# Mutations in a minibinder designed against a bacterial 4,5-dioxygenase

Target, a bacterial 4,5-dioxygenase: MQVVMVGPQSGVIVQRIKGYHAHVYYDAATMEQARELCEEAARLFPVTMGRMHQKPVGPHPDWSCQLAFGPEVVGVVLPWLALYRKGLVVFMHPETGDELADHRDHAIWMGAVRPLNLSVFGG

Starting minibinder: QPPPEYYTPEQFEQFRERLLQRELRRRPGGRLTPEQEEEVDRELDWGFEREGPEAYARRMAALQ

The predicted pose of the binder on its target:
Amino acid sequence: MQVVMVGPQSGVIVQRIKGYHAHVYYDAATMEQARELCEEAARLFPVTMGRMHQKPVGPHPDWSCQLAFGPEVVGVVLPWLALYRKGLVVFMHPETGDELADHRDHAIWMGAVRPLNLSVFGG
Amino acid sequence: QPPPEYYTPEQFEQFRERLLQRELRRRPGGRLTPEQEEEVDRELDWGFEREGPEAYARRMAALQ
């Protein structure tokens, strides 16, 4: 199910959110905490857990693990992450088909804002 | 040993090999430095995370 979103500006054409990614950031000292969080999210919700990277990948400045999920569960996944991420930083964004905008303009940060490498999107 | 969420170990090695061969074809002498191999691994991980393994594999196959 795609959620249709209408912006506050007059004349905005329907944007569809196909899903969300949440990236749990960590380092060597917090990697096991992040693994436990991500694995629990995948057990509790229809969330696909990615690899636990031990290097910066794509736009991400830290080590990270991707959680991918549909719009139907964002309303429970987002607050669950807010409650249980504790000291971990989480970067979440929708999937609208516009990757640059999704990472730059539609970003949701929990804990801190980290500098993304947006040049991977050609911008 | 958590399993890869987007690909099997075999899929990862197949795609890695294709990227390595592409980089080797672009280079005189047919060699990669450790830094260049690490960049291939980063590109592979980003492609899988961005698109998923099946879409990424189709795109990589089209680049041969």

All structures and outcomes were computed, so each verdict reflects a predicted interface score and not a measured affinity.

## 1. Arg50→Lys

Arg50→Lys lowered predicted affinity relative to the starting design, which remained the reference. Arg50, in the binder's second helix, had packed against the target's Glu99 and formed a salt bridge with it. The candidate had no reliable pose. Lysine keeps the charge, so arginine's reach or broad guanidinium group may have mattered.

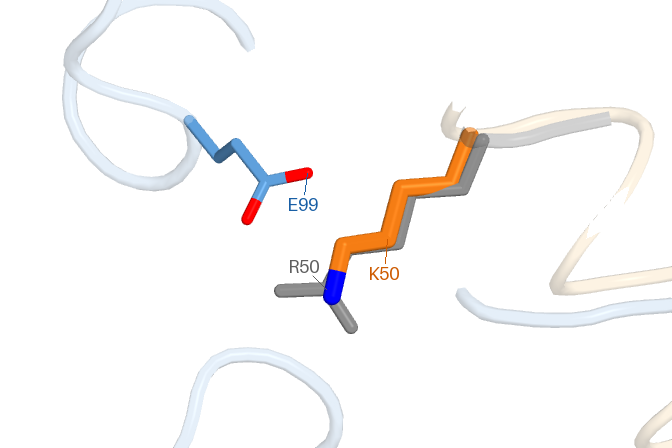
Arg50→Lys beside the target's Glu99, with the old side chain in gray, the new one in orange and target residues in blue. Throughout, dashed lines are the polar contacts of just the one model drawn; some don't hold up in repeat predictions, and the text doesn't count them.

## 2. Glu5→Phe/Asp45→Met/Glu49→Leu

Predicted binding was weaker with Glu5→Phe/Asp45→Met/Glu49→Leu, and no dependable pose emerged. The binder's loop residue Glu5 had only grazed the target. In helix 2, however, Asp45 had formed salt bridges with the target's Arg51 and Lys55, while Glu49 had hydrogen-bonded to its His53. Hydrophobic side chains cannot supply these interactions, a plausible cause of the decline.

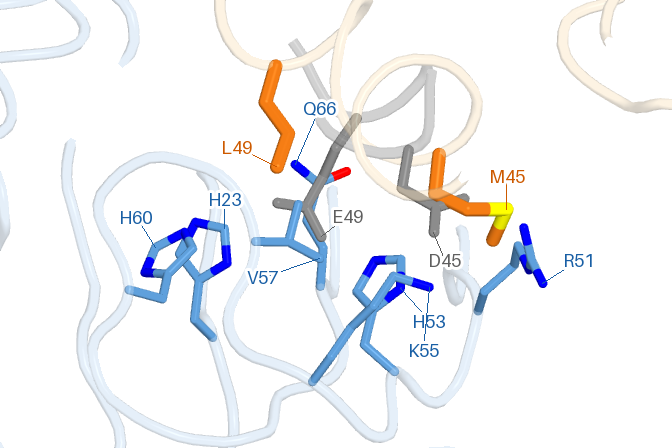
Glu49→Leu and Asp45→Met, overlaid on the earlier pose, near the target's Arg51, His53, Lys55 and Gln66.

## 3. Glu5→Met/Glu49→Gln

The Glu5→Met/Glu49→Gln candidate was inferior by the score and could not be placed with confidence. Besides bonding to the target's His53, Glu49 had packed against its Gln66 and made a backbone hydrogen bond to it. Glutamine preserves size and polarity, suggesting that the negative charge mattered, although Met5 could also have contributed.

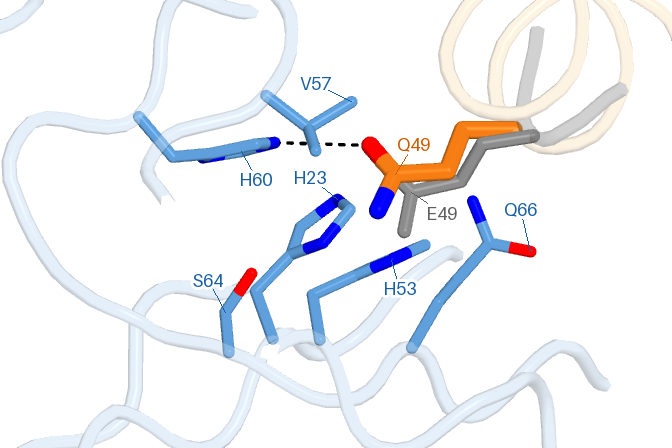
Glu49→Gln near the target's His23, His53, His60 and Gln66.

## 4. Tyr7→His/Asp45→Glu/Arg50→Gly

With Tyr7→His/Asp45→Glu/Arg50→Gly, predicted affinity decreased and the binding mode was uncertain. The binder's Tyr7 lay in a loop without steady target contact, making the helix 2 mutations likelier causes. Gly50 removed the side chain that paired with the target's Glu99 and may have weakened the helix, while Glu45 lengthened an acid engaged with the target's Arg51 and Lys55.

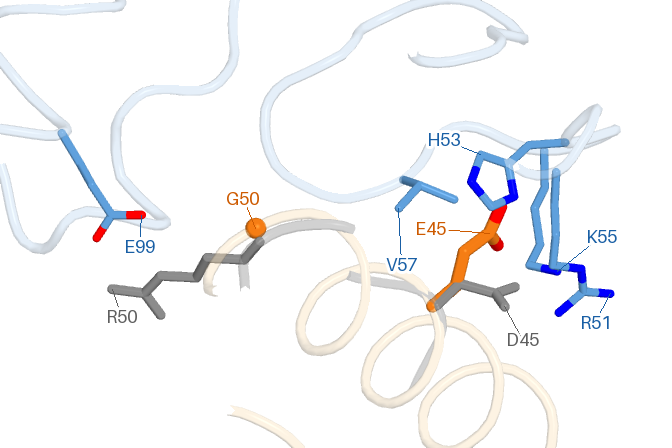
Asp45→Glu and Arg50→Gly, superimposed on the earlier pose, with the target's Arg51, Lys55 and Glu99.

## 5. Asp45→Glu

Asp45→Glu alone reduced predicted binding and left no credible pose. In addition to its salt bridges, Asp45 had packed against His53 and Val57 of the same target loop. Because charge was conserved, the extra methylene probably placed the carboxylate poorly for this arrangement.

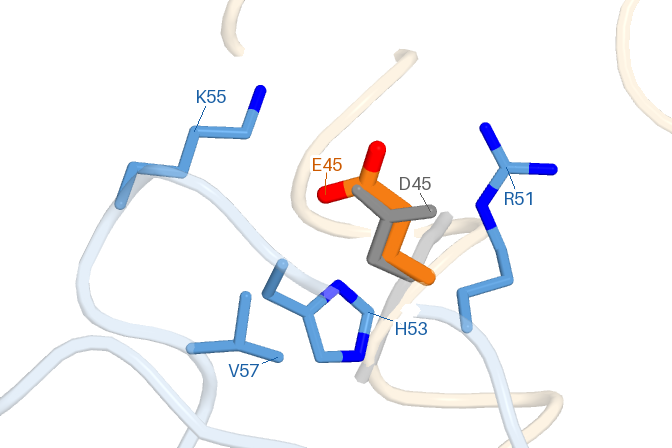
Asp45→Glu among the target's Arg51, His53, Lys55 and Val57.

## 6. Arg42→Ala/Asp45→Tyr

Predicted binding was essentially unchanged by Arg42→Ala/Asp45→Tyr, and the starting design stayed the reference. In helix 2, Ala42 packed against the target's Lys55 as arginine had. Tyr45 gave up the salt bridges but hydrogen-bonded to and packed against the target's Arg51.

The pose shifted. The binder's Glu49 stopped packing against Gln66 and reached the target's Gly50 and Arg51 backbone, while the binder's Arg50 replaced Trp46 against the target's Phe121. These new contacts apparently offset the losses.

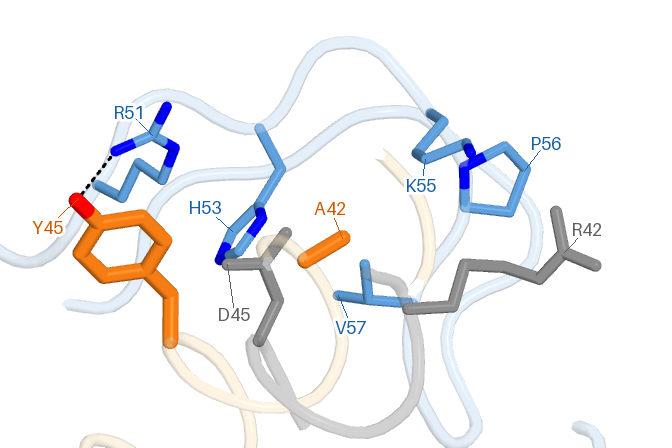
Asp45→Tyr and Arg42→Ala beside the target's Arg51, His53, Lys55, Pro56 and Val57.

## 7. Leu32→Tyr

Leu32→Tyr increased predicted affinity, and this candidate became the reference. Neither side chain at this binder loop position made steady target contact. Elsewhere, the binder's Asp41 gained a salt bridge with the target's Lys55, and its Arg16 packed against the target's Arg51, though near the like charge of Lys55. The binder's Arg50 lost its packing against Glu99. Any benefit was presumably indirect, perhaps through repositioning of the helices.

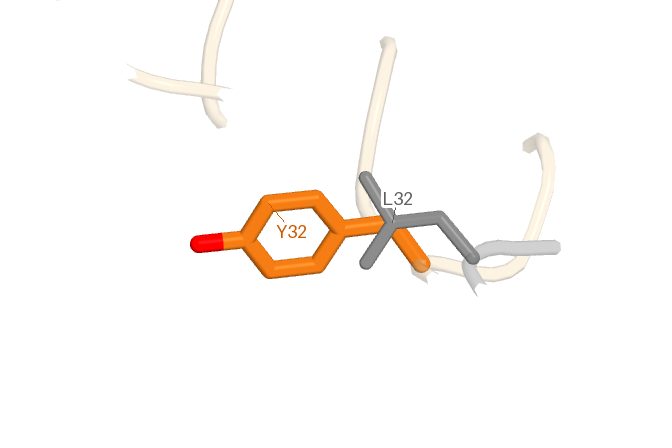
Leu32→Tyr, with no target residue close enough to be drawn.

## 8. Arg16→Lys/Asp41→Glu

Arg16→Lys/Asp41→Glu gave weaker predicted binding than the Tyr32 reference, with no trustworthy pose. Both mutations conserved charge but altered geometry. Lysine in helix 1 may have packed less well against the target's Arg51, or glutamate in helix 2 may have disturbed the salt bridge with its Lys55. The effects could not be separated.

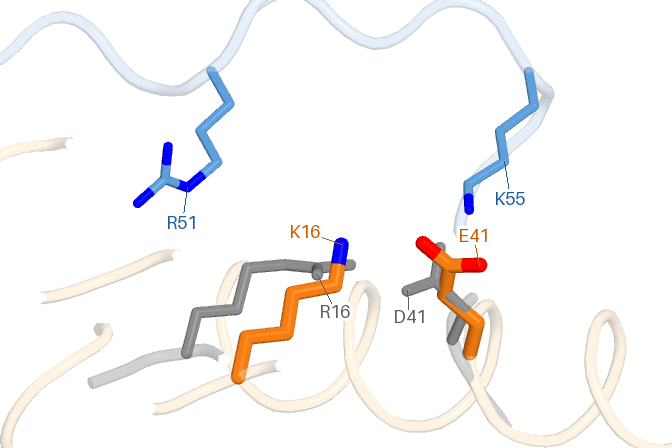
Arg16→Lys and Asp41→Glu facing the target's Arg51 and Lys55.

## 9. Arg42→Trp/Glu49→Asp

The Arg42→Trp/Glu49→Asp candidate was superior by the score and replaced the reference. Arg42 had only brushed the target loop from Lys55 to Val57. Trp42 hydrogen-bonded to the backbone of the target's Pro56 and packed against its Val57, Gly58 and Val120, a largely nonpolar surface suited to an indole ring.

Asp49 kept the interactions with the target's His53 and Gln66 and added packing against His53. The binder's Arg50 again packed against Glu99. Either mutation, or both, could have produced the gain.

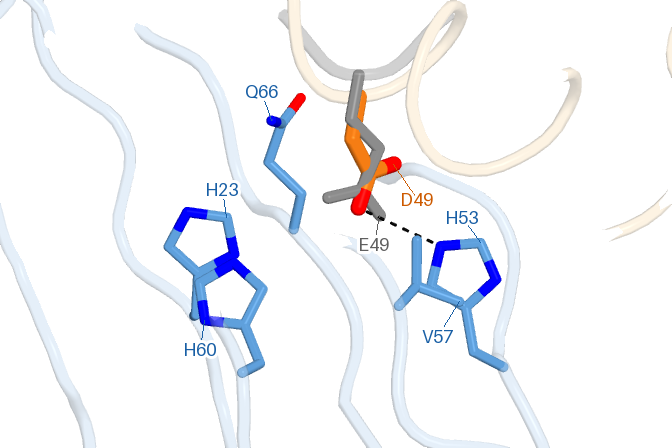
Glu49→Asp near the target's His23, His53, Val57, His60 and Gln66.

## 10. Glu13→Asn/Trp46→Phe/Asp49→Glu

Predicted affinity fell sharply with Glu13→Asn/Trp46→Phe/Asp49→Glu. In helix 1, Asn13 lost the salt bridge that glutamate had made with the target's Arg51. In helix 2, Phe46 touched the same target residues as tryptophan (Gly58, Pro59, Val120 and Phe121), although its smaller ring may have covered them less fully. Glu49 kept its hydrogen bonds but no longer packed against the target's His53, and Arg50 lost its packing against Glu99. No single mutation could be blamed.

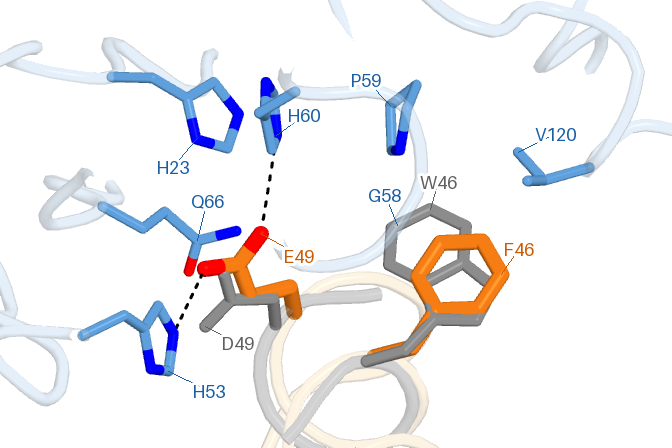
Trp46→Phe and Asp49→Glu with the target's His53, Gly58, Pro59, Gln66 and Val120.

## 11. Asp41→Ser/Asp49→Asn

Asp41→Ser/Asp49→Asn made predicted binding much weaker. Ser41 replaced a salt bridge to the target's Lys55 with a hydrogen bond. Asn49 still bonded to the target's His53 and Gln66 but lost packing against His53. The binder's Glu13 gained packing against the target's Arg51, while its Phe12 lost it. Since the hydrogen bonds survived, removing negative charge from this basic surface was a likely explanation.

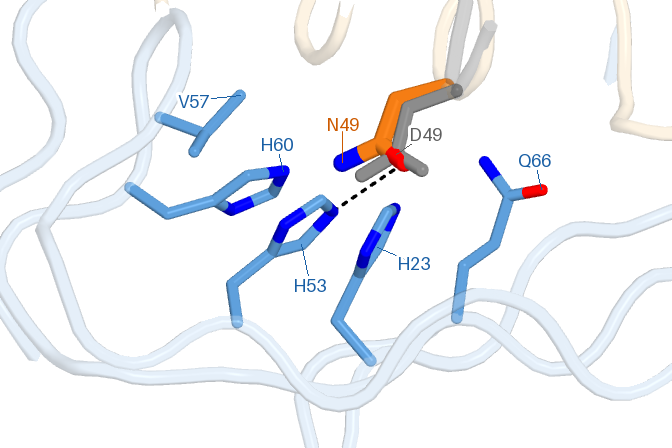
Asp49→Asn near the target's His23, His53, His60 and Gln66.

## 12. Glu37→Arg

Predicted binding improved with Glu37→Arg, which was carried into the new reference. This helix 2 position had no steady target contact before or after the charge reversal, so the contacts did not explain the result.

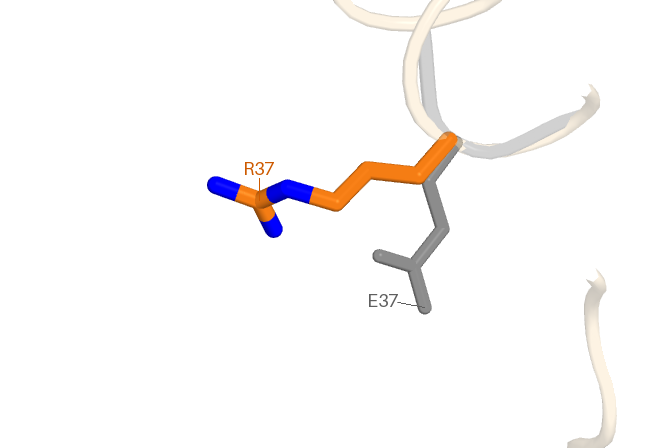
Glu37→Arg, with no target residue within drawing range.

## 13. Arg16→Gln/Asp45→Ser/Asp49→Ser

The Arg16→Gln/Asp45→Ser/Asp49→Ser candidate was far inferior by the score and lacked a reliable pose. Gln16 removed a positive charge near the target's Arg51 and Lys55, which might have eased repulsion. The serines, however, eliminated the carboxylates that engaged those residues and the target's His53. Being short and neutral, they probably could not hold helix 2 against this loop.

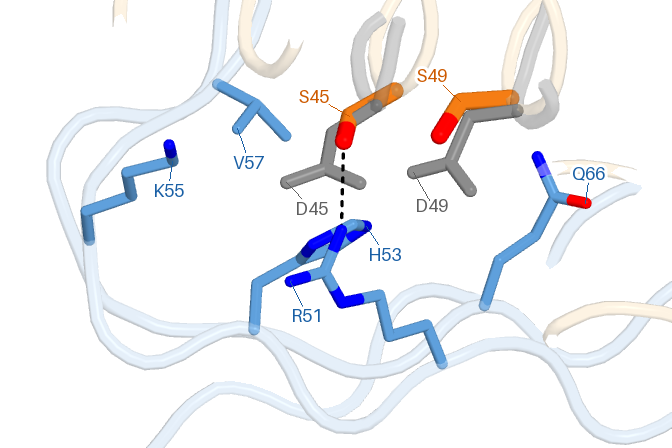
Asp49→Ser and Asp45→Ser with the target's Arg51, His53, Lys55, Val57 and Gln66.

## 14. Glu13→Asp/Trp42→His/Asp45→His

Glu13→Asp/Trp42→His/Asp45→His greatly decreased predicted affinity, and the pose was unresolved. Asp13 shortened an acid that had reached the target's Arg51, His42 offered a smaller, more polar ring to the surface around its Val57, and His45 removed the charge paired with its Arg51 and Lys55. Any of these could have been costly.

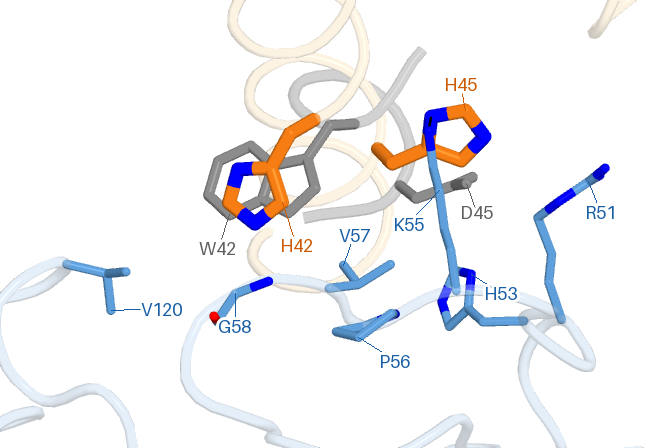
Asp45→His and Trp42→His near the target's Arg51, Lys55, Pro56, Val57 and Val120.

## 15. Phe15→Tyr/Pro28→Tyr/Glu54→Arg

Predicted affinity was higher with Phe15→Tyr/Pro28→Tyr/Glu54→Arg, and all three mutations entered the reference. Binder positions 15 and 28, in helix 1, and 54, in helix 3, made no steady target contact in either form. The binder's Asp49 lost packing against the target's His53, which did not account for the gain. An effect on the binder's own fold was possible.

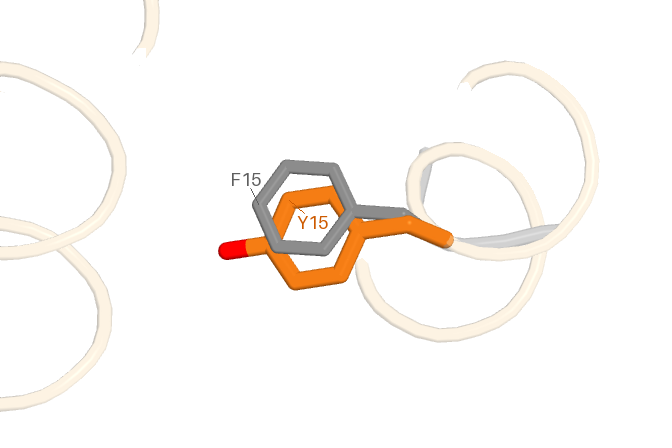
Phe15→Tyr, with no target residue near enough to appear.

## 16. Trp42→Asn

Trp42→Asn strongly reduced predicted binding, and the reference was retained. Tryptophan had hydrogen-bonded to the target's Pro56 backbone and packed against its Val57 and Gly58. Asparagine instead bonded to and packed against the target's Lys55. The binder's Asp41 regained a salt bridge with Lys55 and its Asp49 regained packing against His53, but these did not compensate. This single mutation supported a substantial role for the indole ring.

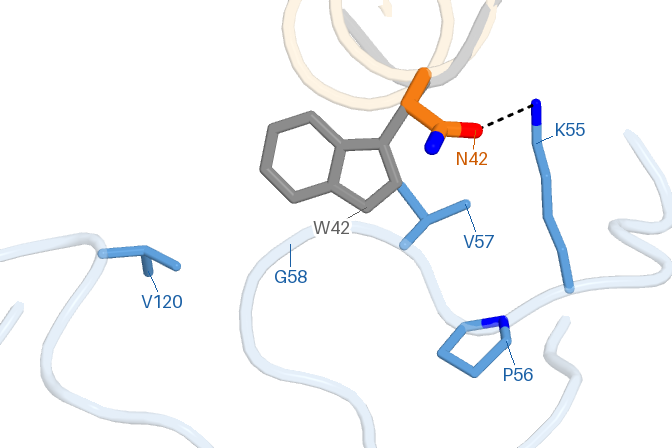
Trp42→Asn beside the target's Lys55, Pro56, Val57, Gly58 and Val120.

## Final design and interface preferences

The best design was candidate 15, which carried Phe15→Tyr/Pro28→Tyr/Leu32→Tyr/Glu37→Arg/Arg42→Trp/Glu49→Asp/Glu54→Arg. Its modelled interface was confident, and its predicted binding was far stronger than that of the starting design.

Final sequence: QPPPEYYTPEQFEQYRERLLQRELRRRYGGRYTPEQREEVDWELDWGFDREGPRAYARRMAALQ

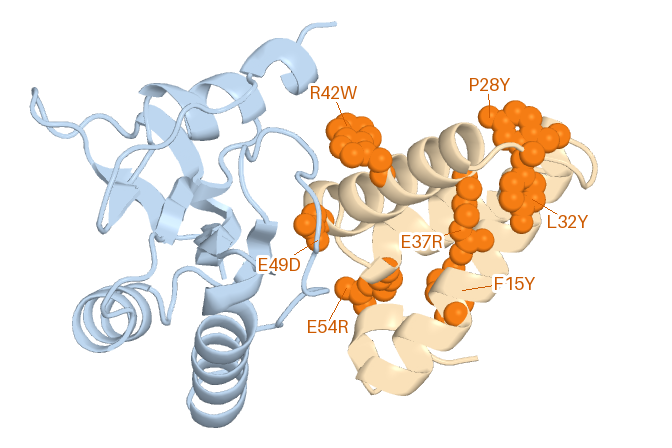
The final complex, with the target in pale blue, the binder in pale orange and side chains differing from the start as orange spheres.

The predictions favored acidic binder residues facing the target's basic loop: Asp45 against Arg51 and Lys55, Glu13 against Arg51, and Asp49 against His53 and neighboring Gln66. They also favored large aromatic side chains, with Trp42 on the target's Pro56 to Gly58 and Trp46 on its Gly58, Pro59, Val120 and Phe121. The binder's Arg50 supplied a positive partner for the target's Glu99, and its Arg16 packed against Arg51 despite their like charges. Evidence for positions 13, 16, 46 and 49 came only from combined mutations.

The clearest substitutions to avoid, each tested alone, were Asp45→Glu, Arg50→Lys and Trp42→Asn, so conserving charge or hydrogen bonding was not enough. Every candidate with a neutral residue at position 49 was also inferior by the score, and losing the acid at 45 was tolerated only with Tyr45 and Ala42 in a shifted pose. Several predicted gains arose at positions without steady target contact, but these offered no clear chemical rule.